Q: What chemical problem does this site on the bacterial PD(D/E)XK endonuclease domain-containing protein pose for a binder?

A: It mixes nonpolar and charged surface. Small hydrophobic side chains and aromatic rings lie among arginines, on helices flanked by loops. A binder has to cover the greasy parts without stranding polar groups away from water or a partner.

Q: Here is the target sequence: MVNTKMKLNNRQIGAVGVARVAGALFRNGYSVLVPMEDFGHGYDIVAEKDGVFFRIQVKTTAKAEDRKLHYRFMTCGGRDKKSAYTKARIDYIICWAMDEDLFWLLKPSDCRGPTKKLYPKTGSSWRIVNDL

And here is the starting design, a 92-residue minibinder: SEKEKLEELIVDVVKELEKKAEKAKKNPEKHRLYAGAAKAALAFLAVFYFPEKPLSDKEIKEGRKLMKLLLKDAAKGIPKVQKFGLKIIKNN

What kind of evidence do the comparisons rest on?

A: All the structures and binding effects here are computed predictions, and none is a laboratory measurement. Each mutant is compared with the template, meaning the best design so far.

Q: Does E18->K improve the binder's affinity?

A: No, predicted affinity drops sharply. E18, in the binder's first helix, hydrogen-bonds to target Q12, whereas lysine only grazes it. Losing that bond and reversing the charge probably both contribute.

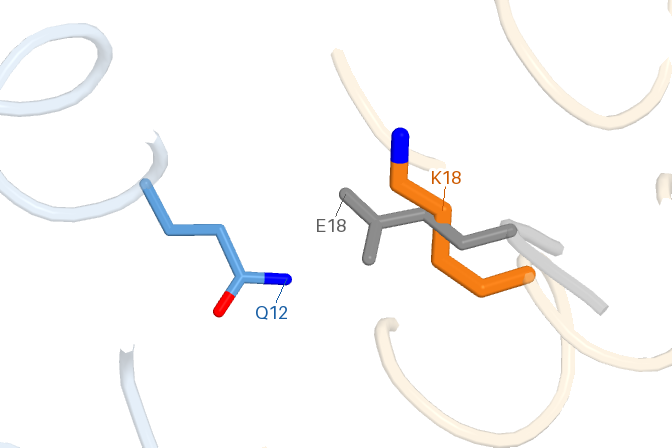
E18->K beside target Q12, with the old side chain gray, the new one orange and the target's residues blue. These views use one predicted model apiece and draw its polar contacts as dashes; the discussion ignores those that don't recur across predictions.

Q: Is the N92->Q mutant predicted to be the better binder?

A: No, it is predicted to be comparable. The binder's last residue loses its side-chain hydrogen bond and packing with target R27 but retains the backbone hydrogen bond. Those side-chain contacts appear dispensable.

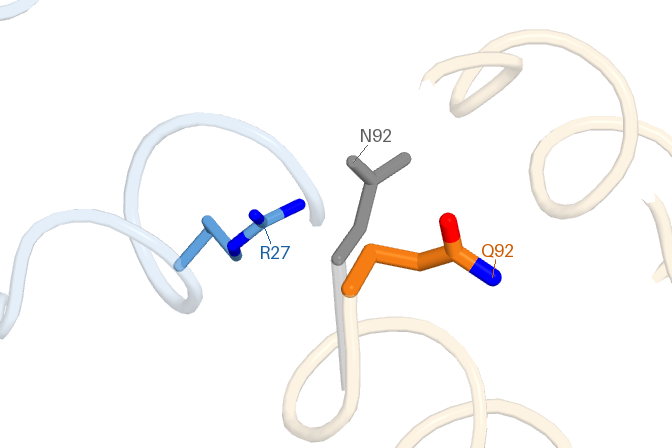
N92->Q beside target R27.

Q: If the binder carries I89->F, does binding get stronger?

A: No, it is expected to weaken. I89, in helix 4, rests against target G23, F26 and R27, and phenylalanine holds on to G23 alone. Binder L45 gains contact with target V16, but binder K39 loses its hydrogen bond to the target M36 backbone. The ring may fit this spot awkwardly.

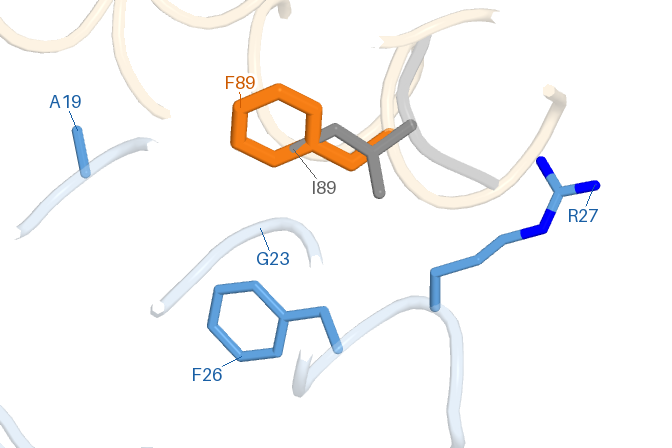
I89->F with target A19, G23, F26 and R27.

Q: Does E52->R bind more weakly than the template, or more strongly?

A: Probably neither, as the predictions are roughly equal. In a binder loop, E52 forms a salt bridge with target R27 and both packs against and hydrogen-bonds to target W126. Arginine makes no lasting contact, so those interactions seem to add little net benefit, perhaps because water competes for them.

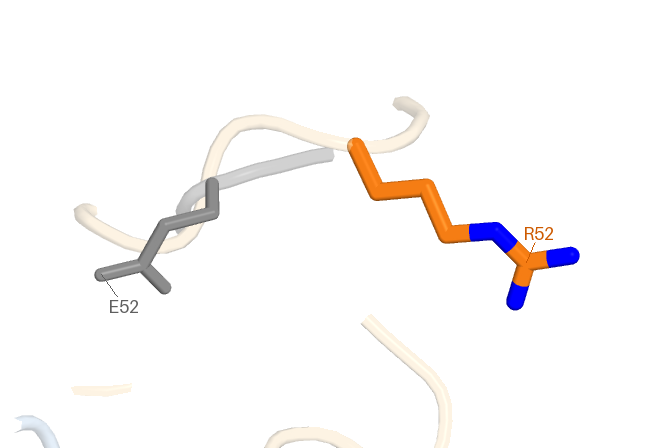
E52->R, with the old binder laid onto the new pose and no target residue close enough to draw.

Q: Would you keep R32->L or drop it?

A: Either way, modelled binding doesn't shift, so the template stays. R32, in helix 2, only brushes target E37 and has little to lose. Leucine finds no steady partner, although binder L45 gains packing against target V16.

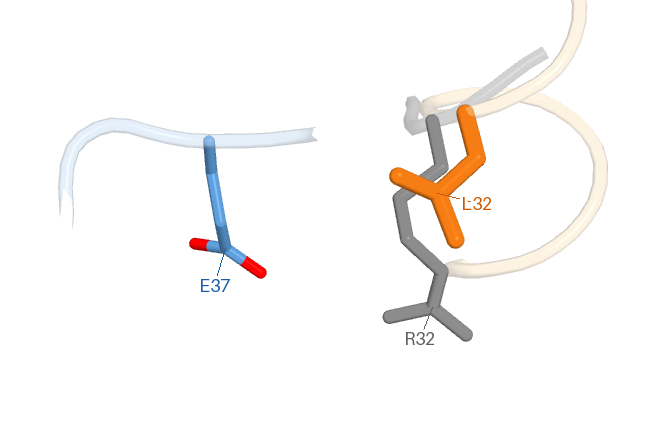
R32->L near target E37.

Q: Can you tell me whether I89->M improves affinity?

A: It lowers the computed affinity. Isoleucine's packing against target G23, F26 and R27 gives way to glancing contacts with A19, G23 and R27. Being hydrophobic is evidently not enough here, though looser contact may not be the cause.

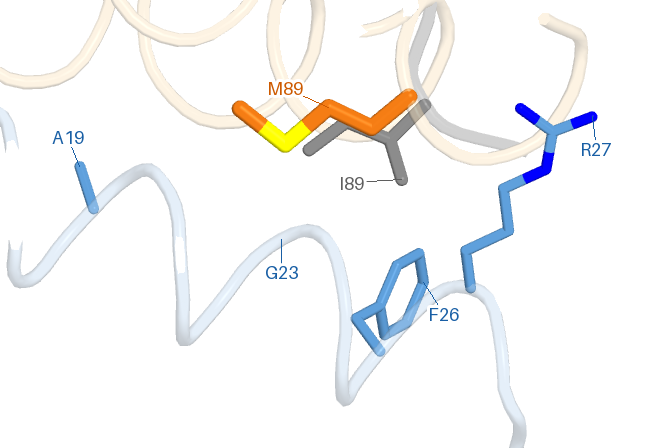
I89->M with target A19, G23, F26 and R27.

Q: Is I89->Q predicted to bind better?

A: No, about as well as the template. Glutamine merely skims target G23, F26 and R27. It gives up close packing much as methionine does, so the contacts don't explain why only glutamine is tolerated.

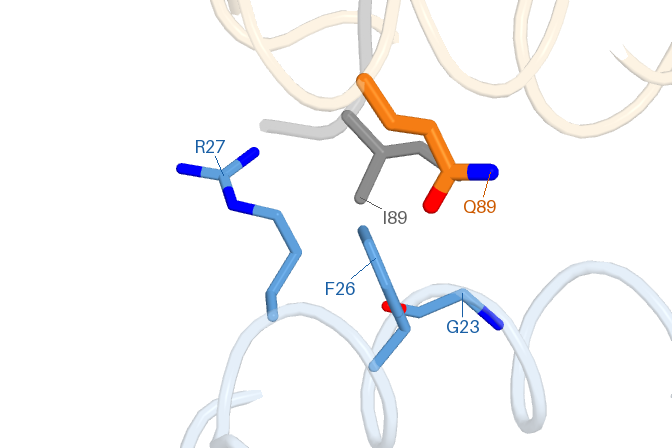
I89->Q with target G23, F26 and R27.

Q: With A46->W, does binding strengthen?

A: No, it is predicted to weaken greatly. A46, in helix 2, sits against target A19 and R20. Tryptophan touches the same residues, but binder I89 loses its packing against target G23. Alanine lets helices approach closely, and the bulky indole plausibly props them apart.

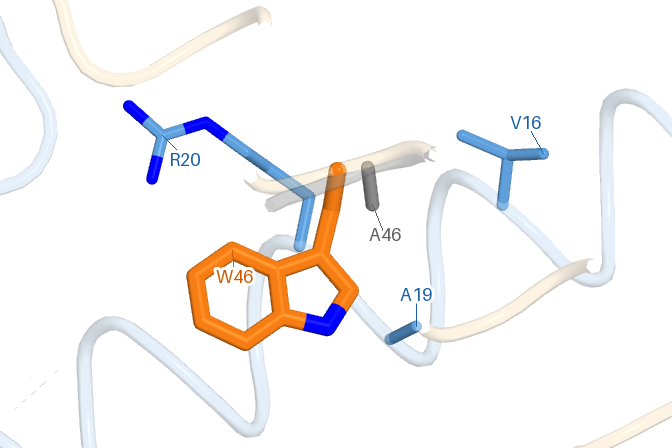
A46->W with target V16, A19 and R20.

Q: Is L86->N weaker or stronger than the template?

A: Stronger, by prediction, and it becomes the new template. Asparagine in helix 4 lies against target F26, just as leucine does. Elsewhere, binder E18 gains packing with target Q12, binder R32 with target E37, and the binder I89 backbone hydrogen-bonds to target R27, while binder E52 loses its salt bridge to R27. The benefit may come from a small resettling of the whole interface.

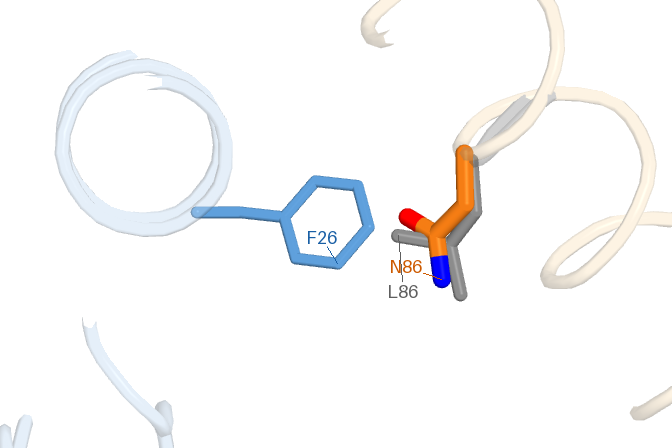
L86->N beside target F26.

Q: On that template, would you keep K15->N?

A: It makes no real difference to predicted binding, so it isn't carried forward. K15, in helix 1, has only a faint contact with target K7, while asparagine hydrogen-bonds to target Q12. The new bond may simply repay the cost of taking polar groups out of water.

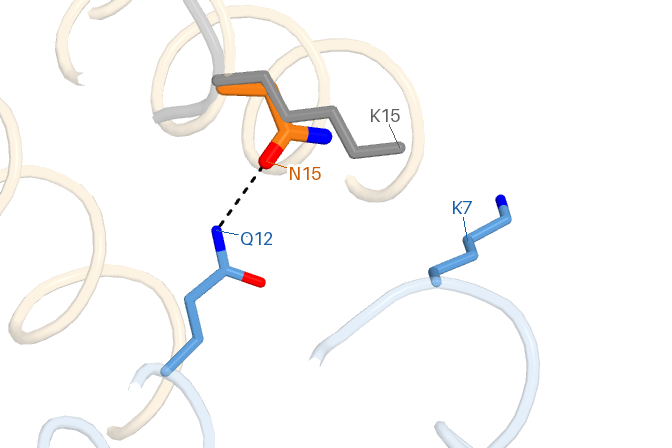
K15->N with target K7 and Q12.

Q: Does L45->E raise affinity?

A: No, predicted affinity falls steeply. L45, in helix 2, lightly touches target L8 and V16. The mutant has no reliably modelled placement, so its contacts can't be described. A likely reason for the loss is the cost of burying a carboxylate beside nonpolar side chains.

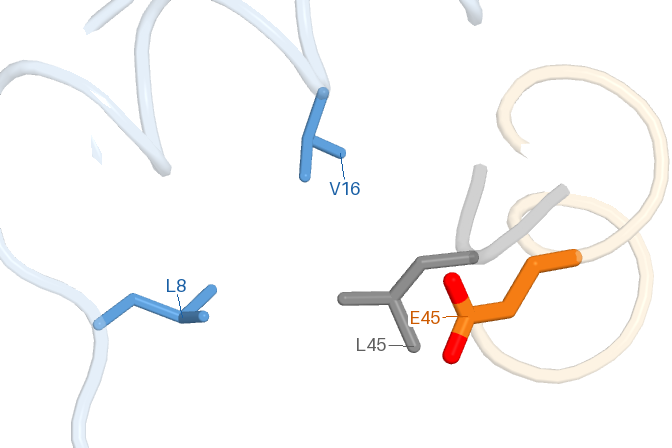
L45->E with target L8 and V16.

Q: Is the Y49->M mutant the better binder?

A: Yes, it is predicted to be better, and the template now carries L86->N + Y49->M. In the previous template, this helix 2 tyrosine leans on target M98, whereas methionine reaches both M6 and M98. Binder E4 gains packing and a backbone hydrogen bond with target N3, and binder E7 also bonds to N3, though binder E18 loses its packing with target Q12. A flexible nonpolar chain may help the target's N-terminal loop settle against helix 1.

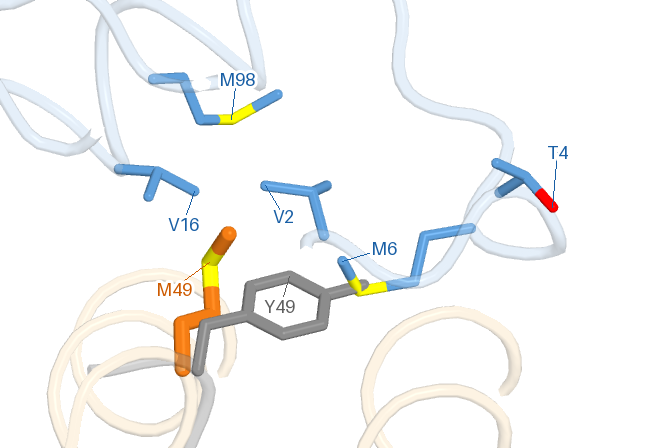
Y49->M with target V2, T4, M6, V16 and M98.

Q: If the binder carries L45->H, does it hold more tightly?

A: No, modelled binding weakens. L45 now contacts target M6, while histidine lies against target L8 and V16. Binder L42 picks up target L8, but binder E4 and E7 lose their links to target N3. As with glutamate, a more polar residue seems ill suited to this greasy patch.

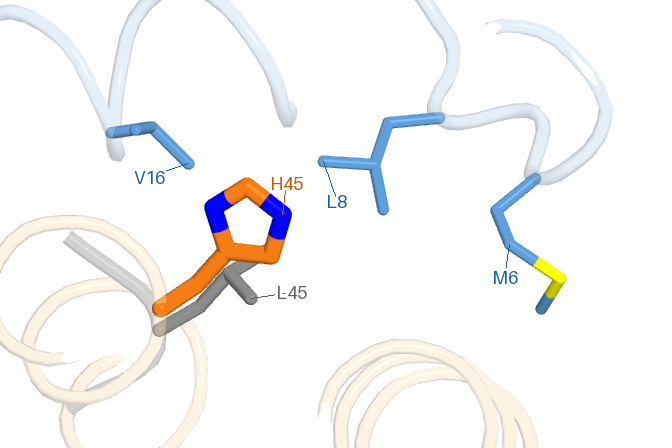
L45->H with target M6, L8 and V16.

Q: Does E7->H come out weaker or stronger?

A: Weaker, the predictions say. E7, in helix 1, hydrogen-bonds to target N3 and rests against target M6, and histidine maintains neither contact. Binder E4 and E8 also lose their hydrogen bonds to N3, which suggests that these neighbors hold the loop cooperatively.

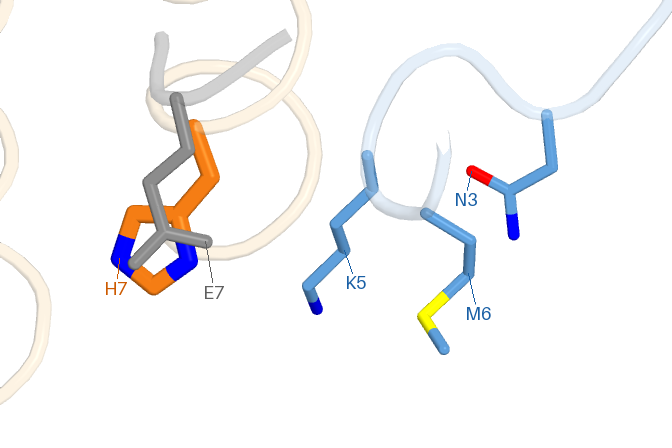
E7->H with target N3, K5 and M6.

Q: Keep or drop E7->T?

A: Drop it, because computed binding suffers. Threonine preserves the packing with target M6, and binder M49 gains target V2, but the bonds from binder positions 4, 7 and 8 to target N3 disappear. Both changes at position 7 point to a need for glutamate's reach and hydrogen bonding.

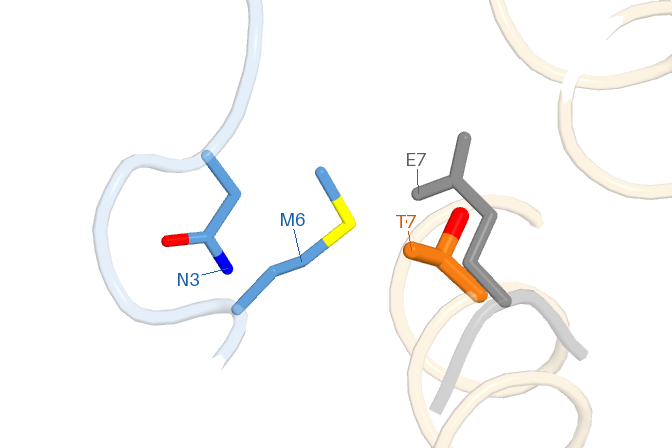
E7->T with target N3 and M6.

Q: Does I89->F improve affinity on the current template?

A: No, predicted affinity drops here too. This time phenylalanine retains isoleucine's contacts with target G23, F26 and R27, so lost contacts don't account for the result. Touching the same residues need not mean fitting them equally well.

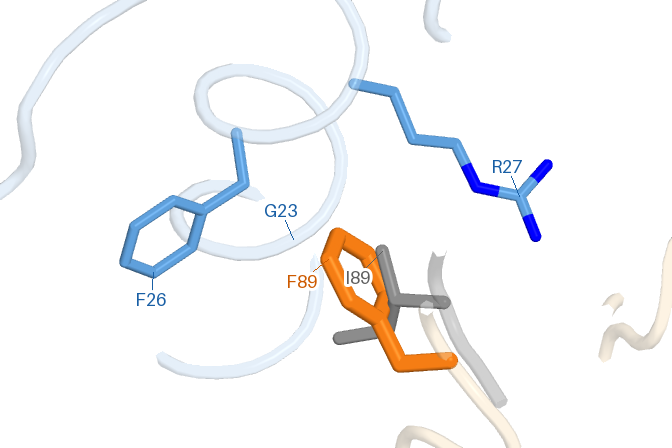
I89->F on the current template, with target G23, F26 and R27.

Q: Is F50->Y predicted to be an improvement?

A: No, it is predicted to be on a par. F50, in a binder loop, nestles among target V2, R20, W96 and D101. Tyrosine keeps W96 and D101 and hydrogen-bonds to the backbone of target M98 and D99, while binder M49 loses target M6. The added bonds and the lost packing may cancel out.

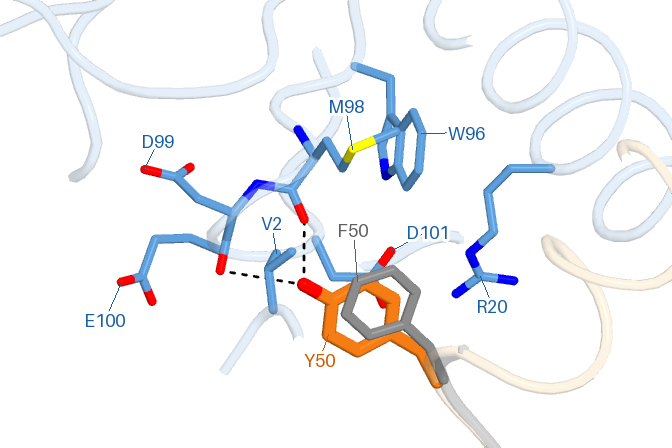
F50->Y with target V2, R20, W96, M98, D99 and D101.

Q: Would E59->D make binding stronger?

A: No, it is expected to stay about the same. Position 59 is in binder helix 3, where neither residue makes a persistent target contact, and the change preserves the charge.

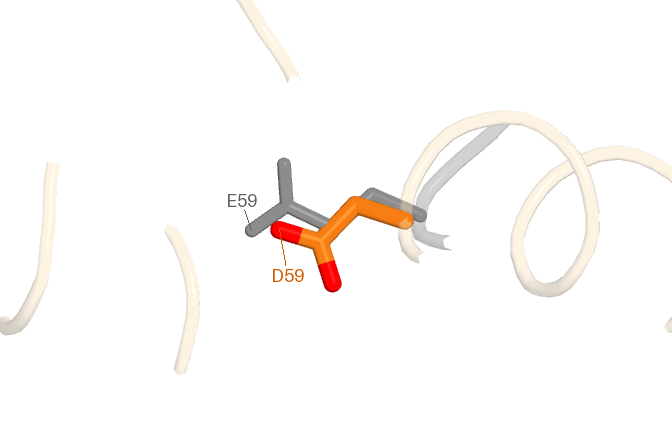
E59->D, with no target residue near enough to draw.

Q: Does I89->L bind more weakly or more strongly?

A: Probably neither. The two are modelled as roughly equal, and I89 stays. Leucine covers target G23, F26 and R27 as isoleucine does, and adds a backbone hydrogen bond to R27 with no evident benefit.

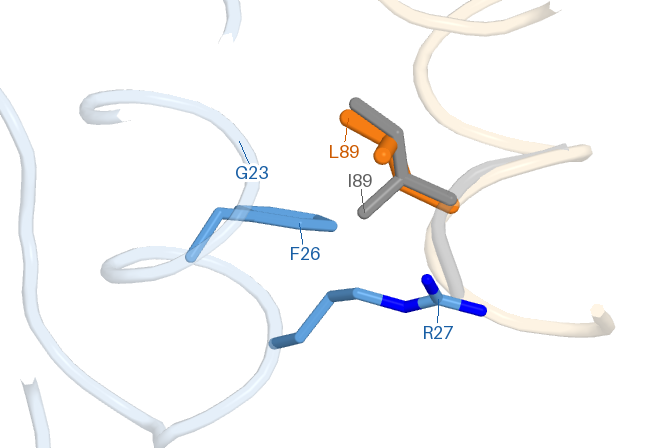
I89->L with target G23, F26 and R27.

Q: Which design is best overall?

A: The one carrying Y49->M + L86->N. It is predicted to bind far better than the start, and its interface is modelled with confidence. Its sequence is: SEKEKLEELIVDVVKELEKKAEKAKKNPEKHRLYAGAAKAALAFLAVFMFPEKPLSDKEIKEGRKLMKLLLKDAAKGIPKVQKFGNKIIKNN

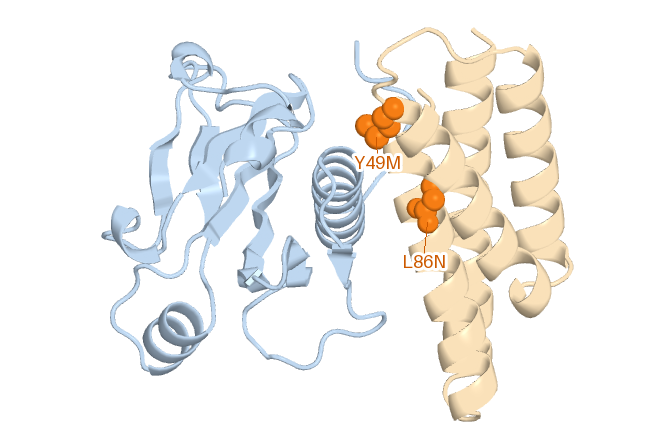
The whole final complex, with the target pale blue, the binder pale orange and the side chains of Y49->M + L86->N as orange spheres.

Q: What does this target want from a binder?

A: Along binder helix 2, the predictions favor nonpolar side chains of suitable size. L42 covers target Q12, A15 and V16, and a small A46 fits against target A19 and R20. Leucine at 45 and methionine at 49 meet target M6, with M49 also reaching M98. In the following loop, either phenylalanine or tyrosine at 50 suits target W96.

On helix 1, they favor glutamate at 7, bonding to target N3 alongside binder E4 and E8. They also favor glutamate at 18, which in the final model pairs with target R11 and Q12.

On helix 4, asparagine is preferred to leucine at 86, beside target F26. Position 89 accepts isoleucine, leucine or glutamine. The changes at binder positions 15, 32, 52, 59 and 92 matter little, even where hydrogen bonds come or go.

The predictions argue most strongly against lysine at 18, glutamate at 45 and a bulky tryptophan at 46. They also disfavor histidine at 45, histidine or threonine at 7, and phenylalanine or methionine at 89.